Mutating a nanobody against the chaperone NapD

The target was the chaperone NapD from Planctomycetota: MPLLFGEASAVPISGLIVTFQSSVAEHSNTIAVLRKIPEIDIGESAGSKLAIVIDSETKRRDQEIWDTVQQLPGVIDLAVAMVAFDEDHQAN

The starting nanobody, numbered sequentially along its chain, was: QVQLVESGGGLAKPGGSLRLSCVATGTSFRLVAAGWYRQAPGKDRELVAEIFSGGLINYADSVKGRFTISRDDAKNAVYLQMSDLKSEDTAVYYCNIYAAIPRGGGDVVVEYWGQGTRVTVSS

In silico complex, binder last:
Amino acid sequence: MPLLFGEASAVPISGLIVTFQSSVAEHSNTIAVLRKIPEIDIGESAGSKLAIVIDSETKRRDQEIWDTVQQLPGVIDLAVAMVAFDEDHQAN
Amino acid sequence: QVQLVESGGGLAKPGGSLRLSCVATGTSFRLVAAGWYRQAPGKDRELVAEIFSGGLINYADSVKGRFTISRDDAKNAVYLQMSDLKSEDTAVYYCNIYAAIPRGGGDVVVEYWGQGTRVTVSS
């Protein structure tokens, strides 16, 4: 579907902390599902928390990814840790 | 236990259509992710399409606009509608499912693979 009326506004890059109900190491198959999502880069983990970065092309895709991650088995919280806009953002 | 049975493969001509089915049988489960992978002779297995419990869908670039993945939760089935088939679509197609299986204390996520169904597209 073509973009209309500026719906192509920049979607920020989001750094998130995923909190699992137990240690990240106990959720390897859930993490394997996360790896299937091309917009996600998986970062470091500590205890029950896993850092991820989401970089989506559209707001709709970004929301679909957020919803998917929140519904994954073992995930009890998903929180924003950092937000960045496109590479030329705020350079003005 | 969950077992996956793929069907719907076979011979097609270029420009034709096939619909692959993957039916899960056995214990009760909740779909976390499901998809189709394919392996052509002499090549590595590659993603074709996948669908997640939250509705997120992914396609390989080579099949976008031609293939459609869908699911039917009442039948425990995942489908791949293949249209405008090309010779490069010739491969064995495998169903893959990540299932959440109920247990005391929470669900366990388990990965399952089907045995494969062959698709041949020849002019």
């Amino acid at each position: 579907m073509p973009l209309l009326f500026g719906e192509a506004s920049a979607v920020p890059i989001s750094g998130l902390i995923v909190t699992f109900q137990s240690s990240v190491a106990e959720h390897s198959n859930t993490i394997a599902v996360l790896r299937k999502i091309p917009e996600i880069d998986i970062g470091e983990s500590a205890g029950s928390k896993l850092a991820i970065v989401i970089d989506s092309e559209t707001k709709r895709r970004d929301q679909e990814i957020w919803d998917t991650v929140q519904q994954l088995p073992g995930v009890i919280d998903l929180a924003v840790a950092m937000v960045a806009f496109d590479e030329d953002h705020q350079a003005n | 236990q969950v077992q996956l049975v793929e069907s719907g493969g076979g011979l097609a001509k270029p420009g034709g259509s096939l619909r692959l089915s993957c039916v899960a049988t056995g214990t009760s489960f909740r779909l976390v992710a499901a998809g189709w992978y394919r392996q052509a002779p002499g090549k590595d297995r590659e993603l074709v399409a996948e669908i997640f419990s939250g509705g997120l869908i992914n396609y390989a670039d080579s099949v976008k606009g031609r293939f459609t993945i869908s699911r039917d939760d009442a039948k425990n089935a995942v489908y791949l509608q293949m249209s405008d088939l090309k010779s490069e679509d010739t491969a064995v197609y495998y169903c893959n499912i990540y299932a959440a299986i109920p247990r005391g204390g929470g669900d366990v996520v388990v990965e399952y693979w089907g045995q494969g169904t062959r698709v041949t597209v020849s002019s």

All structures and binding outcomes described here were predicted by computation, not measured.

The first mutant carried V32L in CDR1. In the starting design, which served as the initial template, V32 rested against the target's V33 and P73. The mutant was predicted to bind worse. It could not be placed on the target with confidence, so the leucine's contacts are unknown. Leucine is as hydrophobic as valine but reaches farther, and the site may have lacked room for it.

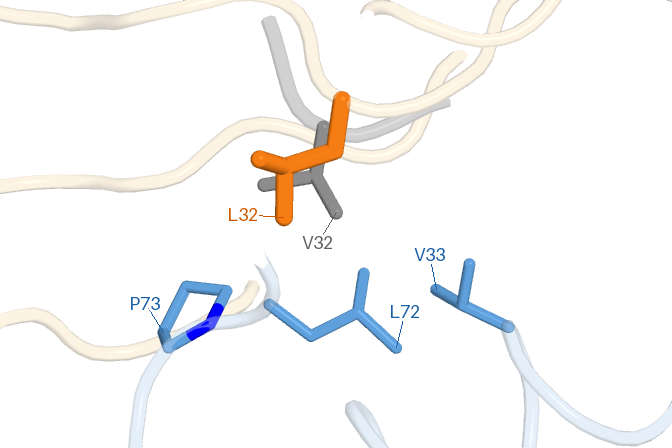
V32L beside target residues V33, L72 and P73, with the old side chain in gray, the new one in orange and the target's residues in blue. Throughout, dashed lines are the polar contacts of just the one model drawn; a bond that most other predictions lack is treated as absent in the text.

G54K put a long, positively charged side chain into CDR2, where the glycine had only grazed the target's T68 and Q71. The modelled interface deteriorated sharply, and no reliable binding position emerged. Glycine fits tight spaces and allows backbone angles that other residues resist, and lysine could have upset either property.

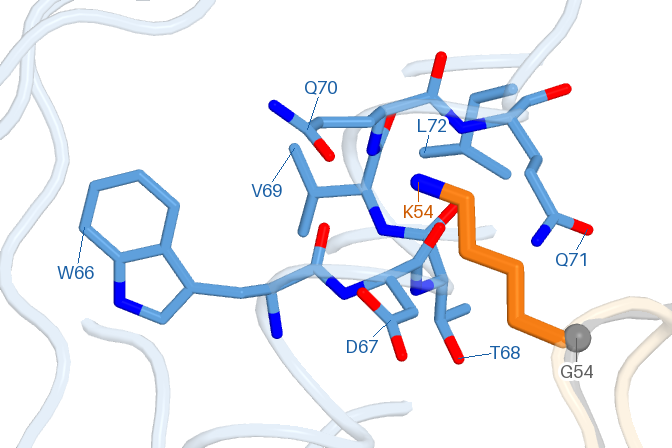
G54K laid onto the template's pose, with target residues W66 to L72.

V32W offered the target's V33 and P73 a large aromatic ring in place of the valine they had touched. This mutant was a much poorer predicted binder, and its placement was uncertain. With leucine unfavorable and the bulkier tryptophan more so, the likeliest reading is that position 32 had little space to spare.

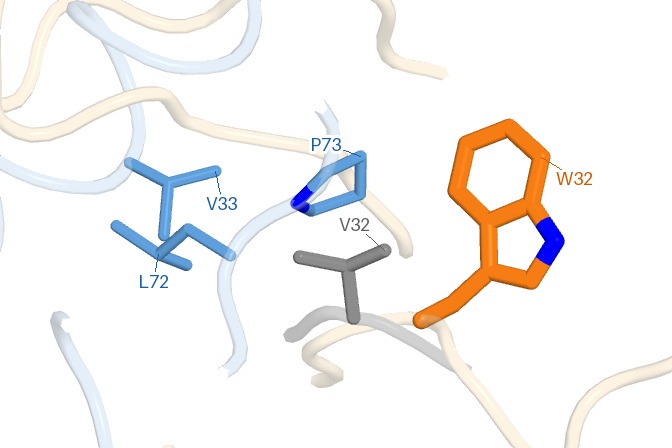
V32W laid onto the template's pose, near target residues V33, L72 and P73.

In G54S, the glycine at the edge of the target's T68 and Q71 became a small, neutral serine. The mutation was predicted to be highly damaging, leaving no dependable model of the complex. Lysine's length and charge therefore could not be the whole explanation at this position. The loop probably needed glycine itself, for its backbone freedom or its lack of a side chain.

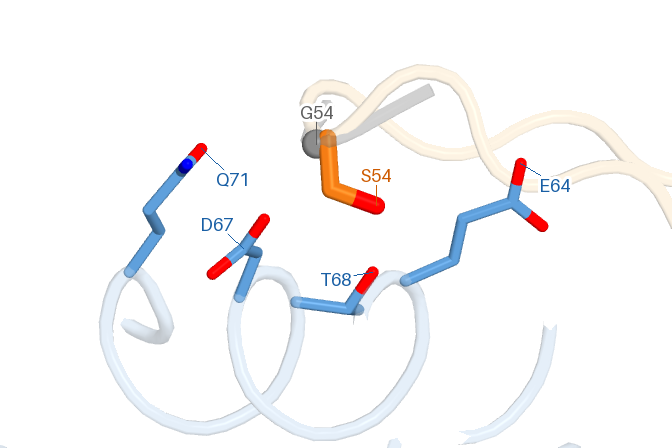
G54S laid onto the template's pose, with target residues E64, D67, T68 and Q71.

The next mutant combined L56F in CDR2 with V109G in CDR3. L56 had nestled among the target's I37, R61, E64 and I65, while V109 had lain against the target's N29 and P73 and hydrogen-bonded to N29 through its backbone. The pair was predicted to bind worse, with no trustworthy pose. A rigid ring may have fitted badly where leucine sat, or glycine may have removed useful packing and loosened CDR3. The two effects could not be separated.

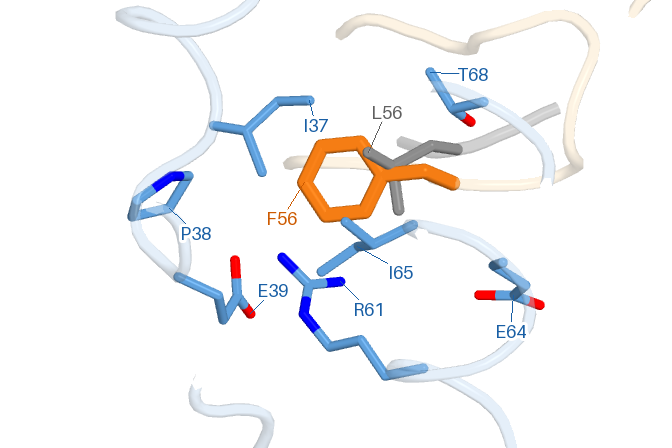
L56F among target residues including I37, R61, E64 and I65.

N58D added a negative charge to a CDR2 residue that touched the target's P38 and hydrogen-bonded to its R61. The mutation was predicted to be tolerated, with no real gain, and was not kept. Aspartate preserved the P38 contact and formed a salt bridge with R61. Charged groups give up favorable interactions with water when they pair, which may be why the salt bridge was worth no more than the hydrogen bond.

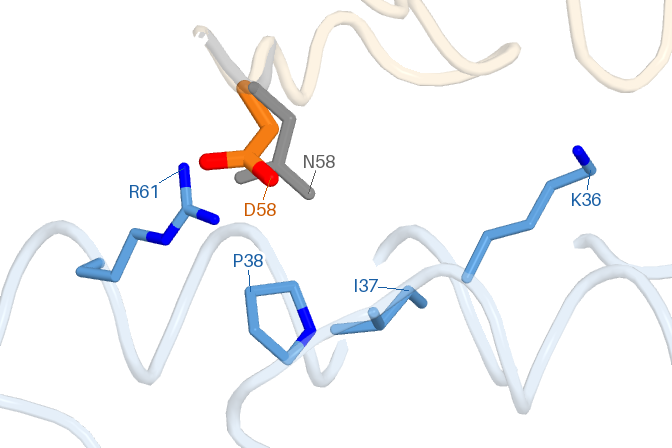
N58D with target residues K36, I37, P38 and R61.

I57L in CDR2 was tested together with G106Q in CDR3. The backbone of I57 had made a hydrogen bond to the target's R61, whereas G106 had no consistent contact. The modelled interface improved, and this double mutant became the template. L57 retained the backbone bond, and Q106 just reached the target's Q21, with which it could hydrogen-bond. That new contact may have helped, as may a subtle adjustment of CDR2, but neither mutation was tested alone.

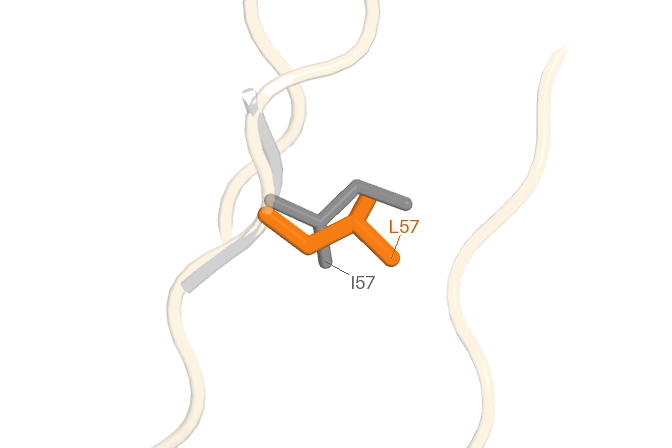
I57L, with no target residue close enough to be drawn.

A33S added a hydroxyl to the CDR1 alanine that sat against the target's V33. The result was a far poorer predicted binder whose position on the target could not be established. Serine is scarcely larger than alanine, so polarity is the more plausible cause: a hydroxyl pressed against valine loses water without finding a hydrogen-bond partner.

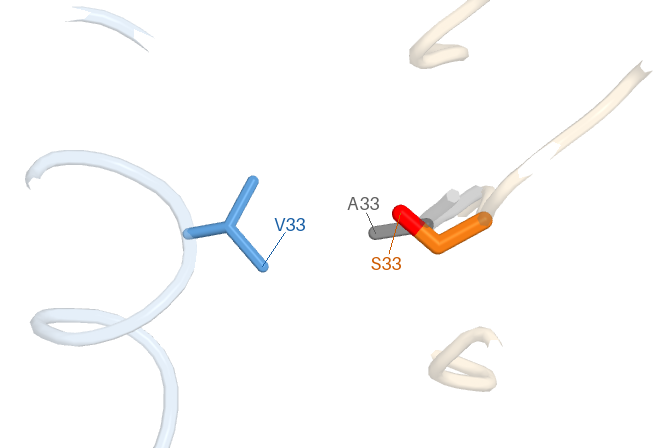
A33S laid onto the template's pose, next to target residue V33.

S53I replaced a CDR2 serine that made only glancing contact with the target's Q71. This mutation was predicted to be advantageous and was carried into the template. The isoleucine now packed against Q71. Although glutamine ends in a polar amide, its methylene groups offer a nonpolar surface, which the larger side chain probably covered more effectively.

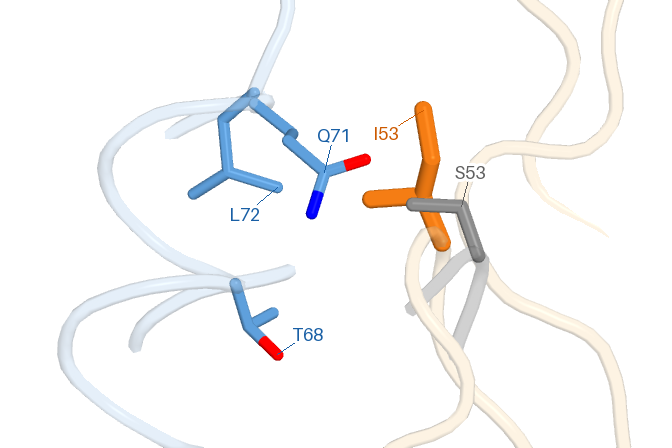
S53I with target residues T68, Q71 and L72.

F52L in CDR2 was paired with A100P in CDR3. F52 had spread across the target's V33, K36, I37 and T68, and A100 had touched its P73. The modelled interface deteriorated severely. Leucine kept the contacts with V33, K36 and I37 but no longer reached T68, while proline still met P73. Elsewhere, the binder's N58 traded its contact with the target's P38 for a hydrogen bond to the K36 backbone, and the binder's Q106 lost its hydrogen bond to the target's Q21. Removing a broad, central ring is a plausible cause, although proline may also have distorted CDR3.

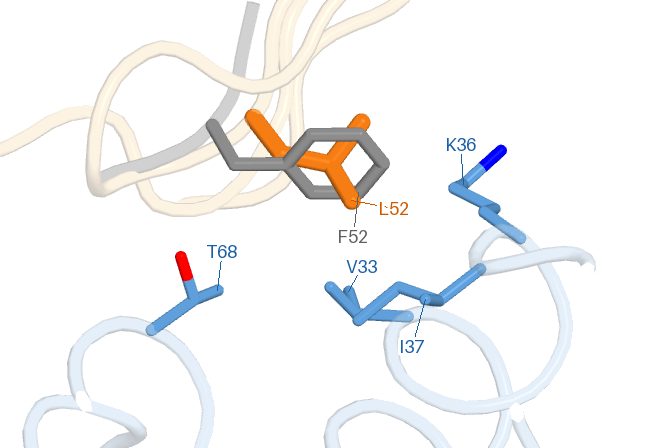
F52L with target residues V33, K36, I37 and T68.

V109A shortened the CDR3 valine that packed against the target's N29 and P73 and bonded to N29 through its backbone. The mutant was predicted to bind worse. Alanine kept all these interactions, and the binder's R30 gained a hydrogen bond to the backbone of the target's Q71. However, the binder's N58 and Q106 lost their links to the target's P38 and Q21, respectively. A smaller side chain may have supported the loop less well and let the binder shift, which would also fit the earlier mutant containing V109G.

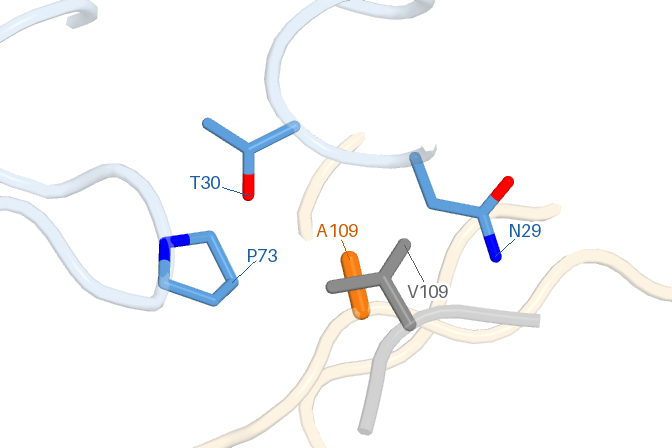
V109A with target residues N29, T30 and P73.

G55S changed a CDR2 glycine that had no persistent contact with the target. The mutant was a better predicted binder and took over as the template. Serine brushed the target's E64 and T68, contacts too light to explain the gain convincingly. It may instead have steadied the loop. The same substitution had been highly damaging in the predictions at position 54, showing how differently neighboring glycines can behave.

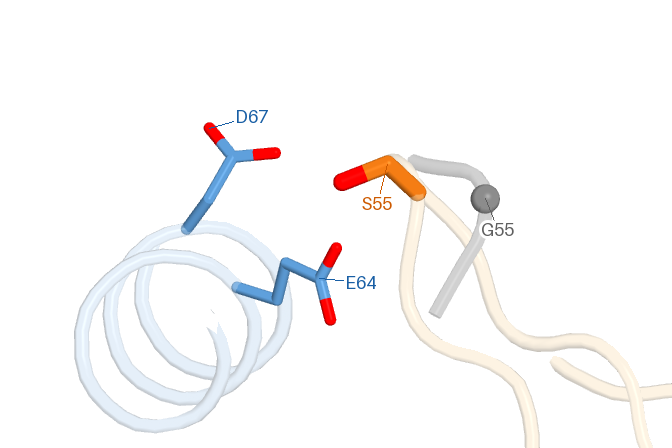
G55S near target residues E64 and D67.

A33W in CDR1 came with D107L in CDR3. The alanine had contacted the target's V33, and the aspartate had skimmed its P73. Together the mutations were predicted to be damaging. Tryptophan reached both V33 and K36 on the target, while leucine made no stable contact. The binder's N58 picked up a hydrogen bond to the target's R61, but K36 lost its hydrogen bond with the binder's framework residue Y37, as well as its packing and salt bridge with the binder's E50. The large ring probably displaced the lysine from its partners, though D107L may have shared the blame.

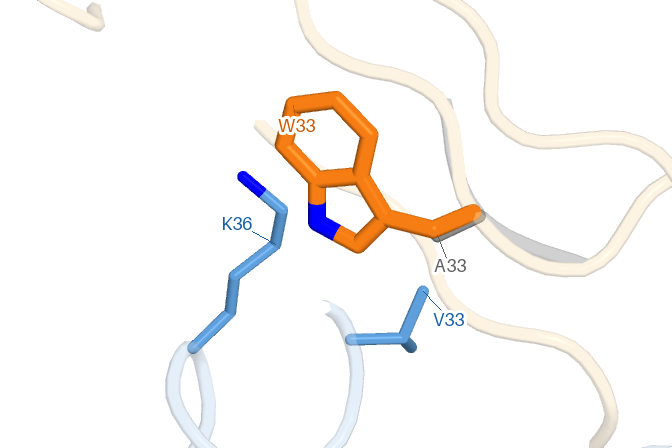
A33W with target residues V33 and K36.

A33I, made alone, put a medium-sized hydrophobic side chain where alanine met the target's V33. The modelled interface deteriorated. Isoleucine also extended to the target's K36, and the binder's N58 gained a hydrogen bond to R61. In exchange, the binder's E50, N58 and Y98 stopped packing against the target's K36, P38 and N29, respectively. Taken with serine and tryptophan, this suggested that position 33 needed to be both small and nonpolar, since extra bulk came at the expense of neighboring contacts.

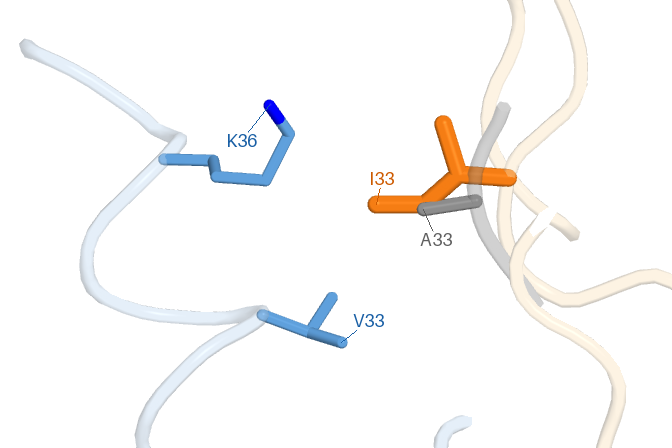
A33I with target residues V33 and K36.

E50D shortened the CDR2 glutamate that lay against the target's K36 and formed a salt bridge with it. The mutant was predicted to bind about as well as the template, which stayed unchanged. Aspartate maintained both interactions, presumably because the flexible lysine could adjust to a shorter partner.

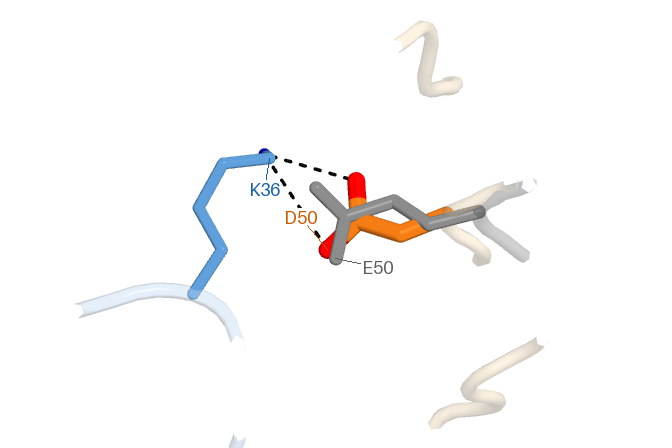
E50D with target residue K36.

D107F exchanged the CDR3 aspartate at the fringe of the target's P73 for an aromatic residue. It gave a poorer predicted binder. Phenylalanine still made only marginal contact with P73, so the contacts did not explain the loss. As with the leucine tried here earlier, a hydrophobic side chain found little to cover, and aspartate may have better suited an exposed part of the loop.

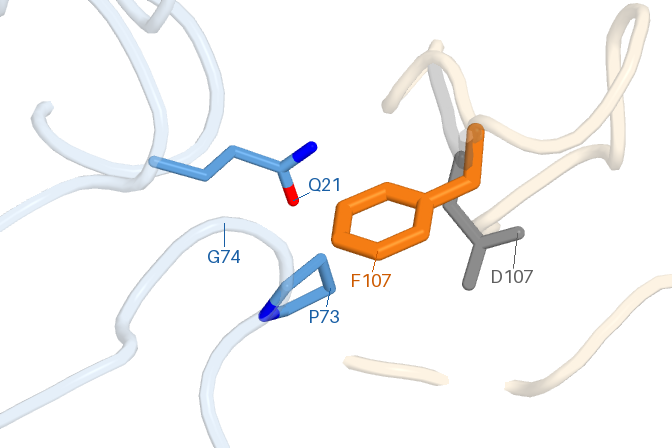
D107F near target residues Q21, P73 and G74.

V110A trimmed a CDR3 valine that only lightly touched the target's N29. The modelled interface was essentially unchanged, and the mutation was not adopted. Alanine made the same faint contact. Unlike its neighbor V109, this valine seemed to contribute little through its side chain.

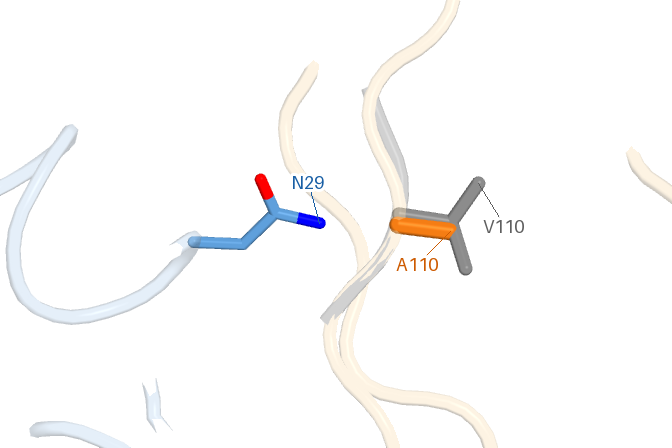
V110A near target residue N29.

I53L swapped isoleucine for its isomer in CDR2. In the current template, I53 packed against the target's Q71 and made a backbone hydrogen bond to its T68. The mutant was predicted to bind worse. Leucine preserved both interactions and even added the target's L72, so lost contacts were not the cause. Isoleucine branches closer to the backbone, and may have filled the site or shaped the loop better than either leucine or the original serine.

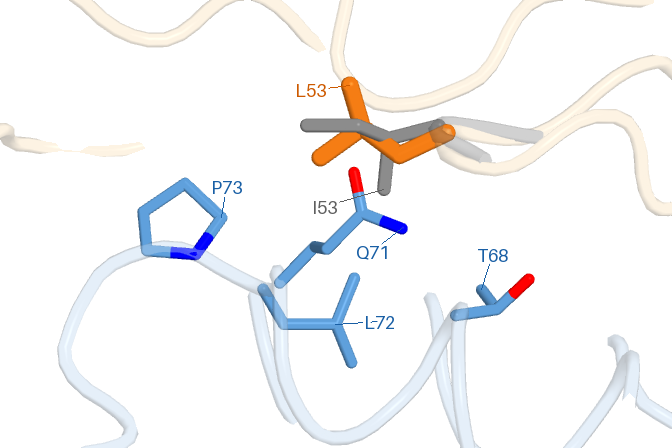
I53L with target residues T68, Q71, L72 and P73.

The best design overall carried S53I, G55S, I57L and G106Q. It was a far better predicted binder than the starting nanobody, and its interface was modelled with confidence.

Its sequence was: QVQLVESGGGLAKPGGSLRLSCVATGTSFRLVAAGWYRQAPGKDRELVAEIFIGSLLNYADSVKGRFTISRDDAKNAVYLQMSDLKSEDTAVYYCNIYAAIPRGGQDVVVEYWGQGTRVTVSS

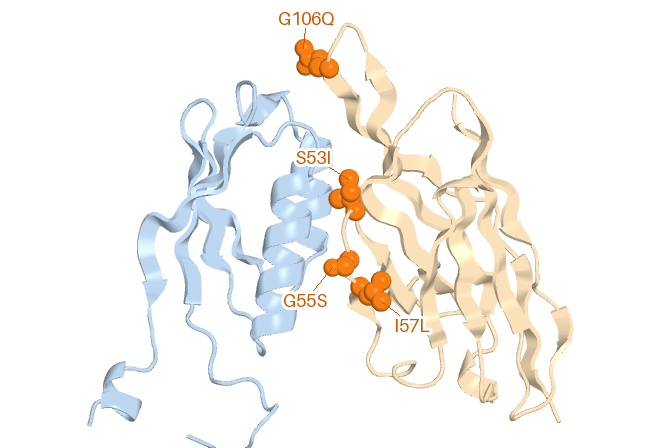
The final complex, with the target in pale blue, the binder in pale orange and the side chains that differ from the start as orange spheres.

The predictions favor a binder that covers this largely helical face of NapD with closely fitted nonpolar side chains. In the final model, the binder's F52 spanned the target's V33, K36, I37 and T68, and its L56 lay among I37, R61, E64, I65 and T68. Both are best retained, although each was changed only alongside another mutation. The binder's Y98, never mutated, covered the target's N29, A32, V33 and K36. Around the target's V33 and P73, the preferred binder residues are compact: valine at 32, alanine at 33 and valine at 109, with A100 also touching P73.

Among polar contacts, the target's K36 paired with the binder's Y37 and an acidic residue at 50, where glutamate and aspartate served equally. Backbone hydrogen bonds from binder positions 53, 57 and 109 reached the target's T68, R61 and N29, respectively. The CDR2 loop fared best with isoleucine at 53, glycine at 54 and serine at 55, while L57 and Q106 were favored as a pair. Asparagine or aspartate suited position 58, and valine or alanine suited 110. The predictions argue against extra bulk at 32 or 33, a hydroxyl at 33, replacing G54, shrinking V109 and placing a large hydrophobic residue at 107.